Scientist: The target is a Microbacterium protein of the polyketide cyclase / dehydrase and lipid transport family: MLGSSVEVHVDRESVAAGDDVVSHAAVVRVRRGARLSAVIEQVSPDVRVAGWSWVVKVDGVTAAVWSVDHGVQLLIADRRVTQKSVTILFRYFLQIDPVWLFARLEQGARPNREALRAEYQAR

The starting binder is a nanobody: QVQLVESGGGLVQAGGSLRLSCAASGFLSRFSGTYWYRQAPGKEREWVAAISYSGDYTRYADSVKGRFTISRDNAKNTVYLQMNSLKPEDTAVYYCNVEDYPGDDEADDYWGQGTQVTVSA

Predicted structure:
């Protein structure tokens, strides 16, 4: 029997020392069959600061860059989400420009925050 | 702690096929993703493919898209890379990589020792 919703197990990295003392994990129910991009946007971080970038992992795979200014920039196909549950992790990537970050990840760069920040600063 | 062992490499003629395996020992969380990289002599290591913990989400480098397929069998704790229509430029040592994040800035990053793939003209 197919349910009408998908359980999204969502979490995000802390953005500051004071932020790291609380859990950011949640379970959010979304409509079964929603596009992956819509699901990511629906569960996007509660800390909404222009200029910040986030690398989005879906079930452990780097799948998107998210930012307030650019929304979801997908690295994978925008498939409909039909599984019973999915895990989404938002990794905080500082003030690395989201468009530049997306382009580098699209080119196959490893999603290593410190390495990409150093590369971004040297550009 | 996770140990990764690649197997399935070898010598094959252009146009042929190989299937690589990456067997993991130890526990992988639902936040883990498994990646294949390759490194040809004198070149930087390059990303090839990725698969999610569930197996539902995959990603491929443009150079292998349509020719390579990544898959997993969680009962065997093993990830596969099916390589079809192989070309001499696919010659490289292929590495399995697992990134497992406990929900913090630190990432657990595991690598196998690699398996050689050689594609002859």
């Amino acid at each position: 029997m197919l349910g009408s919703s998908v359980e999204v197990h969502v979490d995000r990295e802390s953005v500051a020392a004071g932020d790291d003392v609380v859990s950011h994990a949640a379970v959010v129910r979304v409509r079964r069959g929603a596009r992956l991009s819509a699901v990511i946007e629906q569960v996007s971080p509660d800390v909404r600061v222009a200029g910040w970038s986030w690398v989005v992992k879906v079930d452990g795979v780097t799948a998107a860059v998210w930012s307030v200014d650019h929304g979801v920039q997908l690295l994978i196909a925008d498939r409909r989400v039909t599984q019973k549950s999915v895990t989404i992790l938002f990794r905080y990537f500082l003030q690395i420009d989201p468009v530049w970050l997306f382009a580098r990840l699209e080119q196959g760069a490893r999603p290593n925050r410190e390495a990409l920040r150093a590369e971004y600063q040297a550009r | 702690q996770v140990q990764l062992v690649e197997s399935g490499g070898g010598l094959v003629q252009a146009g042929g096929s190989l299937r690589l395996s990456c067997a993991a020992s130890g526990f992988l969380s639902r936040f883990s993703g498994t990646y294949w990289y390759r490194q040809a002599p004198g070149k930087e290591r390059e990303w090839v493919a990725a698969i999610s913990y569930s197996g539902d989400y995959t990603r491929y480098a443009d150079s292998v898209k349509g020719r390579f397929t990544i898959s997993r069998d969680n009962a065997k704790n093993t990830v596969y890379l099916q390589m079809n229509s192989l070309k001499p430029e696919d010659t490289a040592v292929y590495y399995c990589n697992v990134e497992d994040y406990p929900g913090d800035d630190e990432a657990d990053d595991y690598w196998g020792q690699g398996t050689q793939v050689t594609v002859s003209a």

Where do they meet?

Colleague: Around the target's K57 to T62, a stretch of strand and loop flanked by I76, Q83, L89 and R110. Numbering is sequential along each chain, with no antibody scheme. All structures and binding effects here are computed, not measured. Each variant is compared with the running best, initially the starting nanobody.

Scientist: Does binding survive Y to H at position 57 of the binder?

Colleague: No, it is predicted to weaken greatly. This CDR2 tyrosine lies against the target's L36, V58, D59, I76, R79, Q83 and V86, and hydrogen bonds to Q83. Histidine leaves the binding pose uncertain, probably because its smaller, more polar ring cannot fill this partly hydrophobic site.

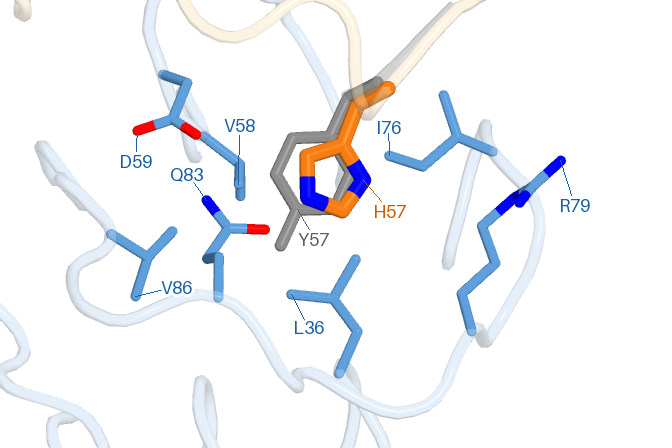
Y to H at position 57 near the target's L36, V58, I76 and Q83, with the old side chain gray, the new one orange and target residues blue. The close-ups each come from a single predicted structure, whose polar contacts are dashed; the discussion ignores those that don't recur across predictions.

Scientist: After A to W at position 50, does binding go down?

Colleague: Yes, steeply, in the prediction. The CDR2 alanine rests on the target's V61, and with tryptophan no reliable pose emerges. There is probably too little room for so large a ring.

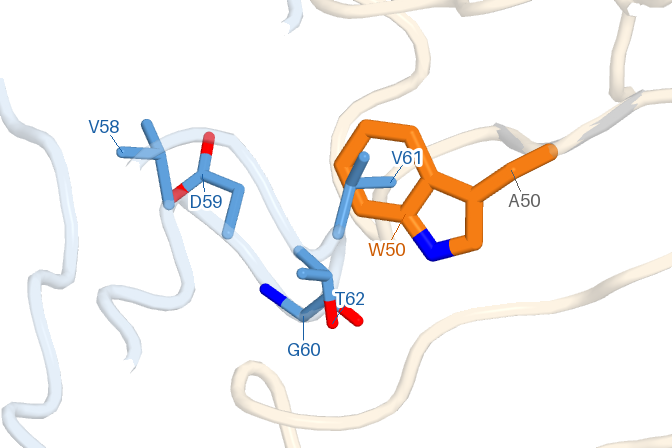
A to W at position 50, laid onto the earlier pose, beside the target's V58 to T62.

Scientist: Is S to H at position 52 better, worse or equivalent?

Colleague: A much worse predicted binder. This CDR2 serine nestles against the target's D59 and V61. The histidine variant cannot be placed with confidence, which suggests crowding.

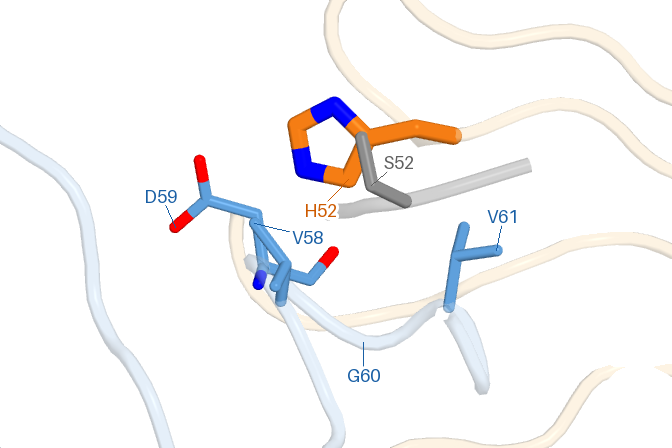
S to H at position 52, beside the target's V58 to V61.

Scientist: Does S to D at position 54 compromise recognition?

Colleague: No, predicted recognition is about the same. The CDR2 serine hydrogen bonds to the target's D59, whereas aspartate puts a like charge beside it. That sounds unfavorable, so the bond apparently matters little.

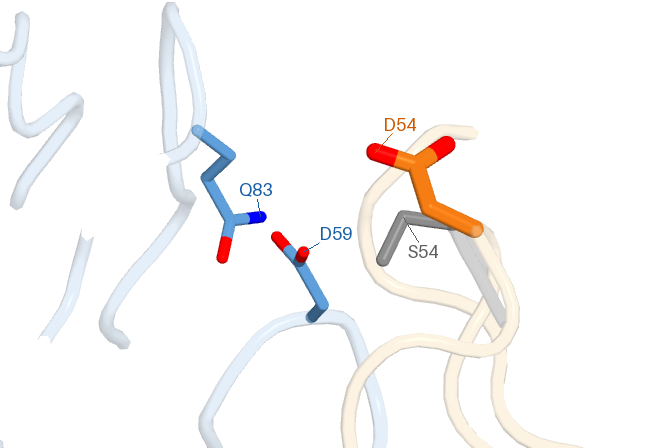
S to D at position 54, near the target's D59 and Q83.

Scientist: Does binding hold up with R to K at position 59?

Colleague: No, it is predicted to weaken. The binder's R59, in CDR2, hydrogen bonds to the target's backbone at T62 and L105 and leans on L75 and I76. Lysine keeps the charge but gives no dependable pose. Arginine's broad tip is probably better at bridging backbone oxygens.

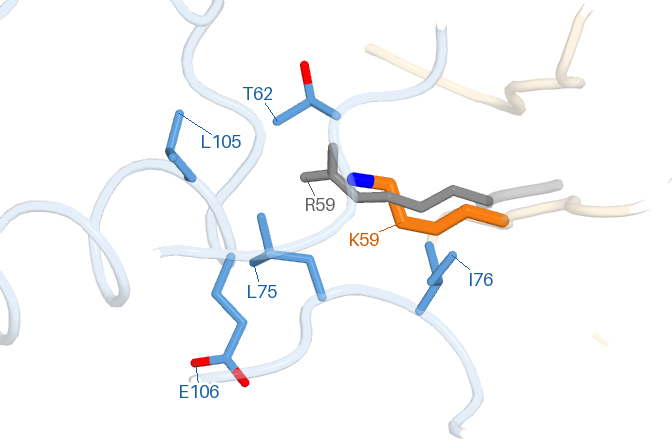
R to K at position 59, among the target's T62, L75, I76 and L105.

Scientist: Does binding drop after G to D at position 33?

Colleague: Yes, the computed drop is large. This CDR1 glycine makes a backbone-to-backbone hydrogen bond with the target's G60. With aspartate the pose is uncertain, and such a close approach may leave no space for a side chain.

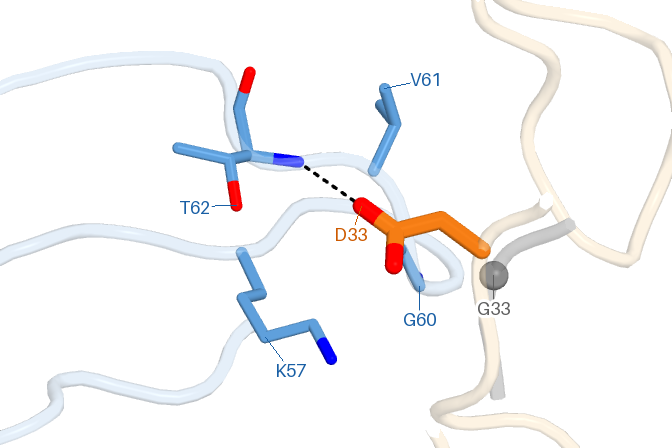
G to D at position 33, near the target's K57, G60 and V61.

Scientist: How does S to L at position 54 compare?

Colleague: It is a worse predicted binder. The serine's bond to the target's D59 gives way to an unreliable pose. Aspartate also loses that bond and is tolerated, so leucine's hydrophobic bulk in a polar spot is the likelier problem.

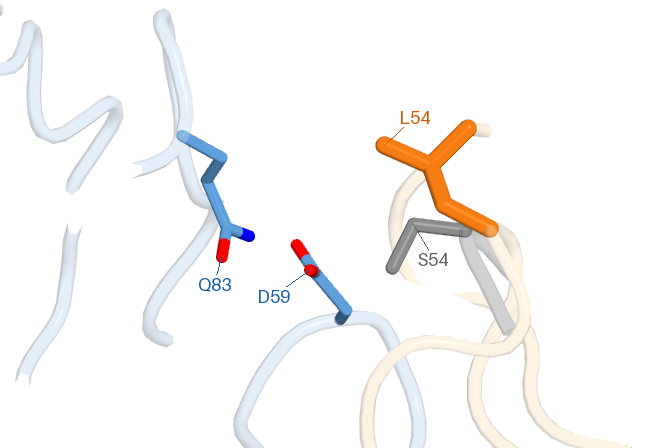
S to L at position 54, near the target's D59 and Q83.

Scientist: Does G to N at position 33 impair recognition?

Colleague: Yes, predicted recognition suffers badly. Where glycine bonds to the target's G60, asparagine yields no trustworthy pose. Since it is neutral and fares like aspartate, size or backbone shape seems more important than charge.

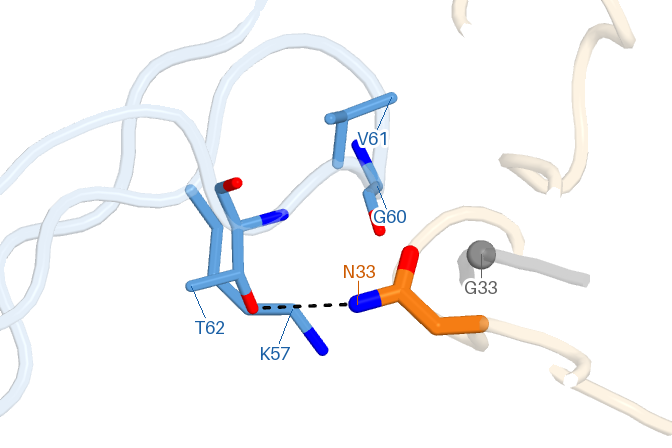
G to N at position 33, near the target's K57, G60 and V61.

Scientist: Does binding survive D to N at position 105?

Colleague: Yes, it is predicted to be essentially intact. This CDR3 aspartate has no persistent target contact, and asparagine only grazes the target's E13, S14 and R113. The starting design remains the running best.

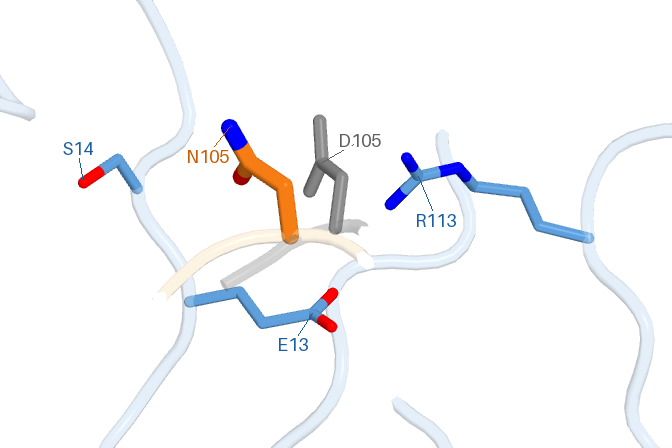
D to N at position 105, near the target's E13, S14 and R113.

Scientist: After F to N at position 31, does binding go down?

Colleague: No, predicted binding rises greatly, and this becomes the running best. The CDR1 phenylalanine lies on the target's T87 and L89, with a backbone hydrogen bond to K57. Asparagine merely brushes K57, G60 and T87, and the binder's Y35 loses its bond to the target's G60 backbone. These contacts don't explain the gain, though a smaller residue may let the nanobody settle differently.

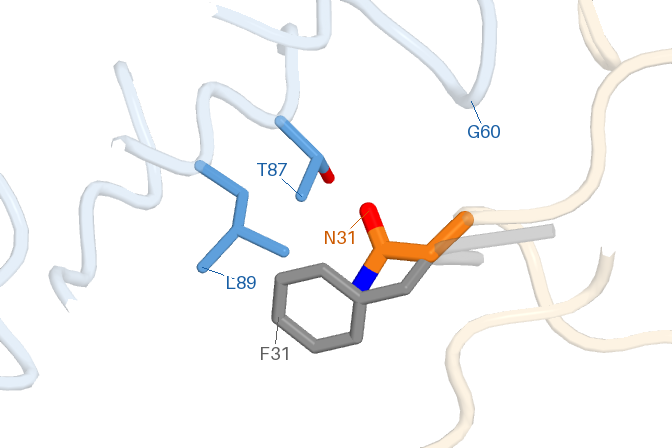
F to N at position 31, near the target's G60, T87 and L89.

Scientist: Is S to N at position 52 better, worse or equivalent?

Colleague: Much worse, by prediction. Serine's fit against the target's D59 and V61 is replaced by an uncertain pose. Together with histidine, this suggests that even modest growth here is too much.

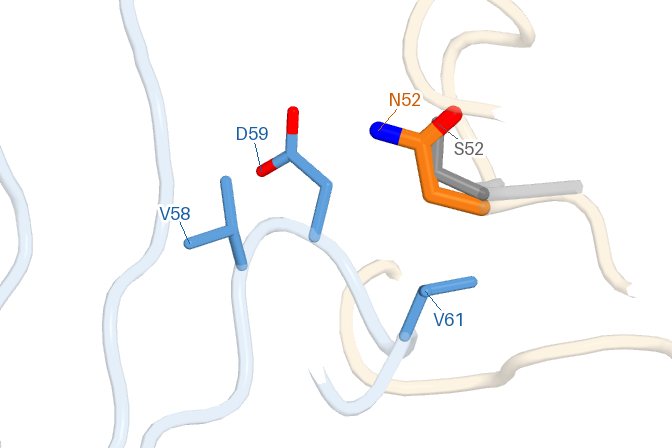
S to N at position 52, beside the target's V58, D59 and V61.

Scientist: Does S to N at position 32 compromise recognition?

Colleague: Yes, predicted recognition declines. Both residues at this CDR1 position only skim the target's D59 and G60, so the contacts leave the loss unexplained.

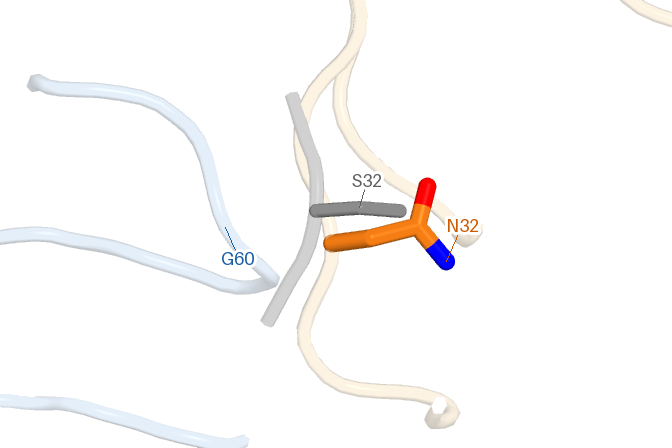
S to N at position 32, near the target's G60.

Scientist: Does binding withstand E to F at position 99?

Colleague: No, it is expected to weaken. In the running best, this CDR3 glutamate forms a salt bridge with the target's K57, having paired with R110 at the start. Phenylalanine rests on the target's P111 instead, apparently a poor trade for the charge pair.

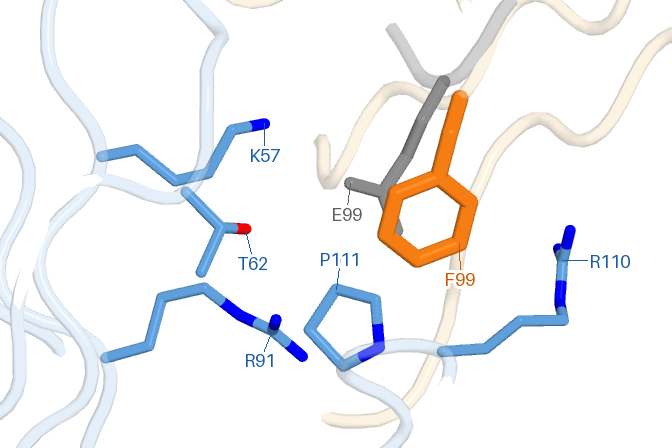
E to F at position 99, near the target's K57, R110 and P111.

Scientist: Does binding fall after Y to I at position 35?

Colleague: Yes, it is predicted to fall. This CDR1 tyrosine now hydrogen bonds to the target's T62 backbone, while the shorter isoleucine makes no lasting contact. The binder's G33 also loses its bond to G60, and its R59 loses those to the L75 and E106 backbones. The tyrosine may therefore steady the surrounding interface.

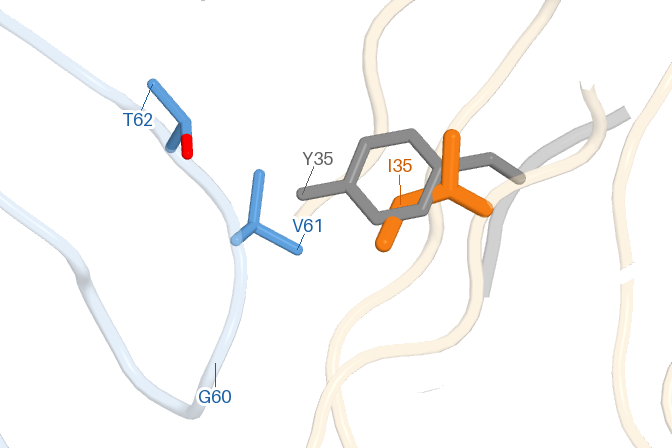
Y to I at position 35, beside the target's G60, V61 and T62.

Scientist: How does Y to R at position 101 compare?

Colleague: It is a worse predicted binder. The CDR3 tyrosine lies against the target's E13 and L89 and hydrogen bonds to E13. Arginine touches the target's R91 but brings positive charge close to both R91 and K57, which probably repel it. The binder's R59 also loses its bond to the target's E106 backbone.

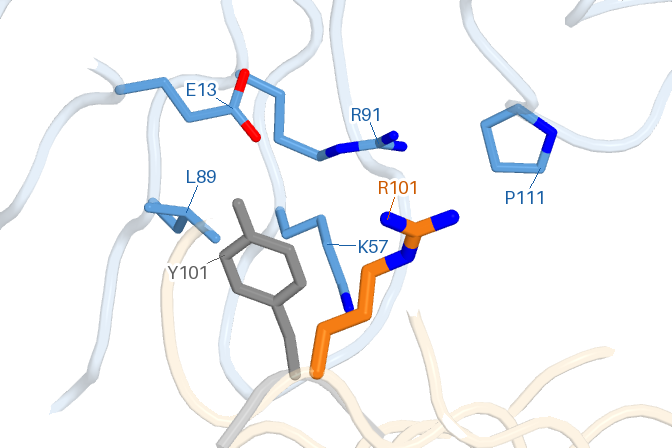
Y to R at position 101, among the target's E13, K57, L89 and R91.

Scientist: Does D to A at position 104 impair recognition?

Colleague: No, predicted recognition improves, making this the running best. The CDR3 aspartate has no stable target contact, whereas alanine sits against the target's D11. The binder's D105 gains hydrogen bonds to the side chain and backbone of the target's S14, and its Y101 switches its bond from E13 to R91. Removing a negative charge plausibly lets the loop approach this acidic patch.

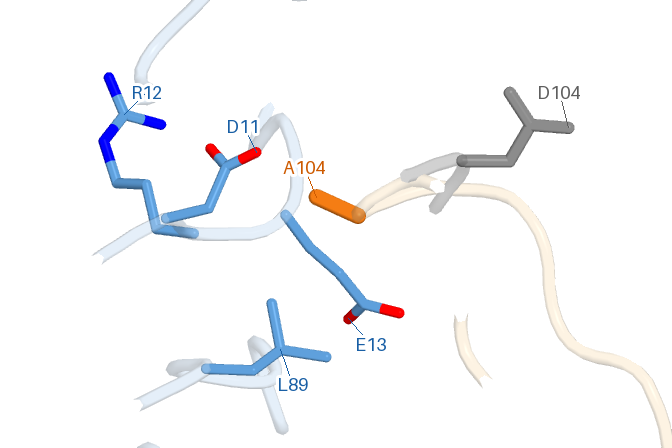
D to A at position 104, with the old binder laid onto the new pose, near the target's D11, R12 and E13.

Scientist: Does binding survive S to A at position 54?

Colleague: Yes, predicted binding is about level. Alanine gives up the bond to the target's D59 and makes no regular contact itself, while the binder's A50 gains contact with the target's V61. The bond again looks dispensable, and the running best keeps serine.

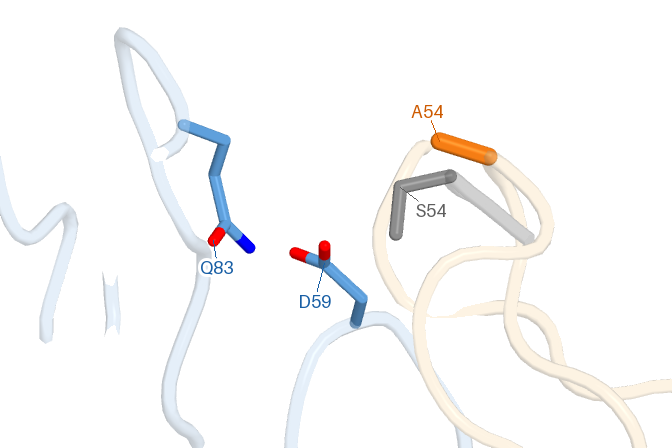
S to A at position 54, near the target's D59 and Q83.

Scientist: After D to I at position 56, does binding go down?

Colleague: No, it is predicted to go up, and this becomes the running best. The CDR2 aspartate has a salt bridge and a backbone hydrogen bond with the target's R79. Isoleucine loses these and lies against the target's Q83. Nonpolar contact may be worth more here than a charge pair, which must compete with water, but the contacts alone don't settle it.

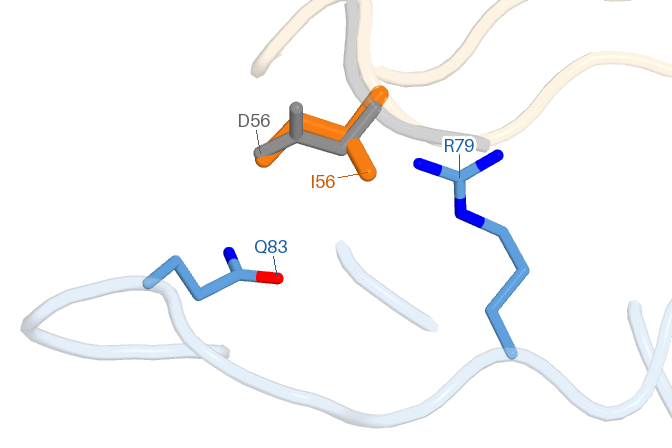
D to I at position 56, near the target's R79 and Q83.

Scientist: Which design is best overall?

Colleague: The one carrying the mutations F to N at position 31, D to A at position 104 and D to I at position 56. Its predicted binding is far better than the start's, with a confidently modelled interface in which the binder's N31 hydrogen bonds to the target's T87.

Its sequence is: QVQLVESGGGLVQAGGSLRLSCAASGFLSRNSGTYWYRQAPGKEREWVAAISYSGIYTRYADSVKGRFTISRDNAKNTVYLQMNSLKPEDTAVYYCNVEDYPGADEADDYWGQGTQVTVSA

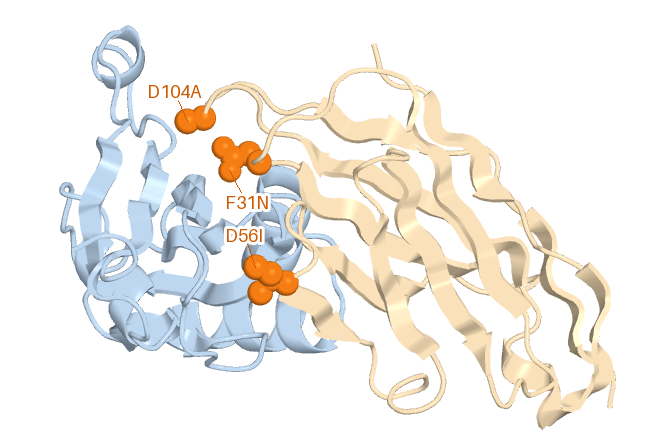
The whole final complex, with the target pale blue, the binder pale orange and side chains that differ from the start as orange spheres.

Scientist: What does this target want from a binder?

Colleague: The predictions favor small residues against the target's D59 to V61: binder G33, A50 and S52. Around them, they favor the binder's Y57 in the site formed by L36, V58 and I76, its Y35 and R59 bonding to target backbone, its E99 pairing with K57, and its Y101 against L89 and R91. The binder's Y37, D109 and W111 also meet the target's R110, though no variant tests them.

They prefer asparagine to phenylalanine at binder position 31, serine to asparagine at 32, and alanine at 104 and isoleucine at 56 to aspartate. Position 54 accepts serine, alanine or aspartate. They disfavor added bulk at 33, 50 and 52, leucine at 54, lysine in place of arginine at 59, and positive charge beside the target's K57 and R91.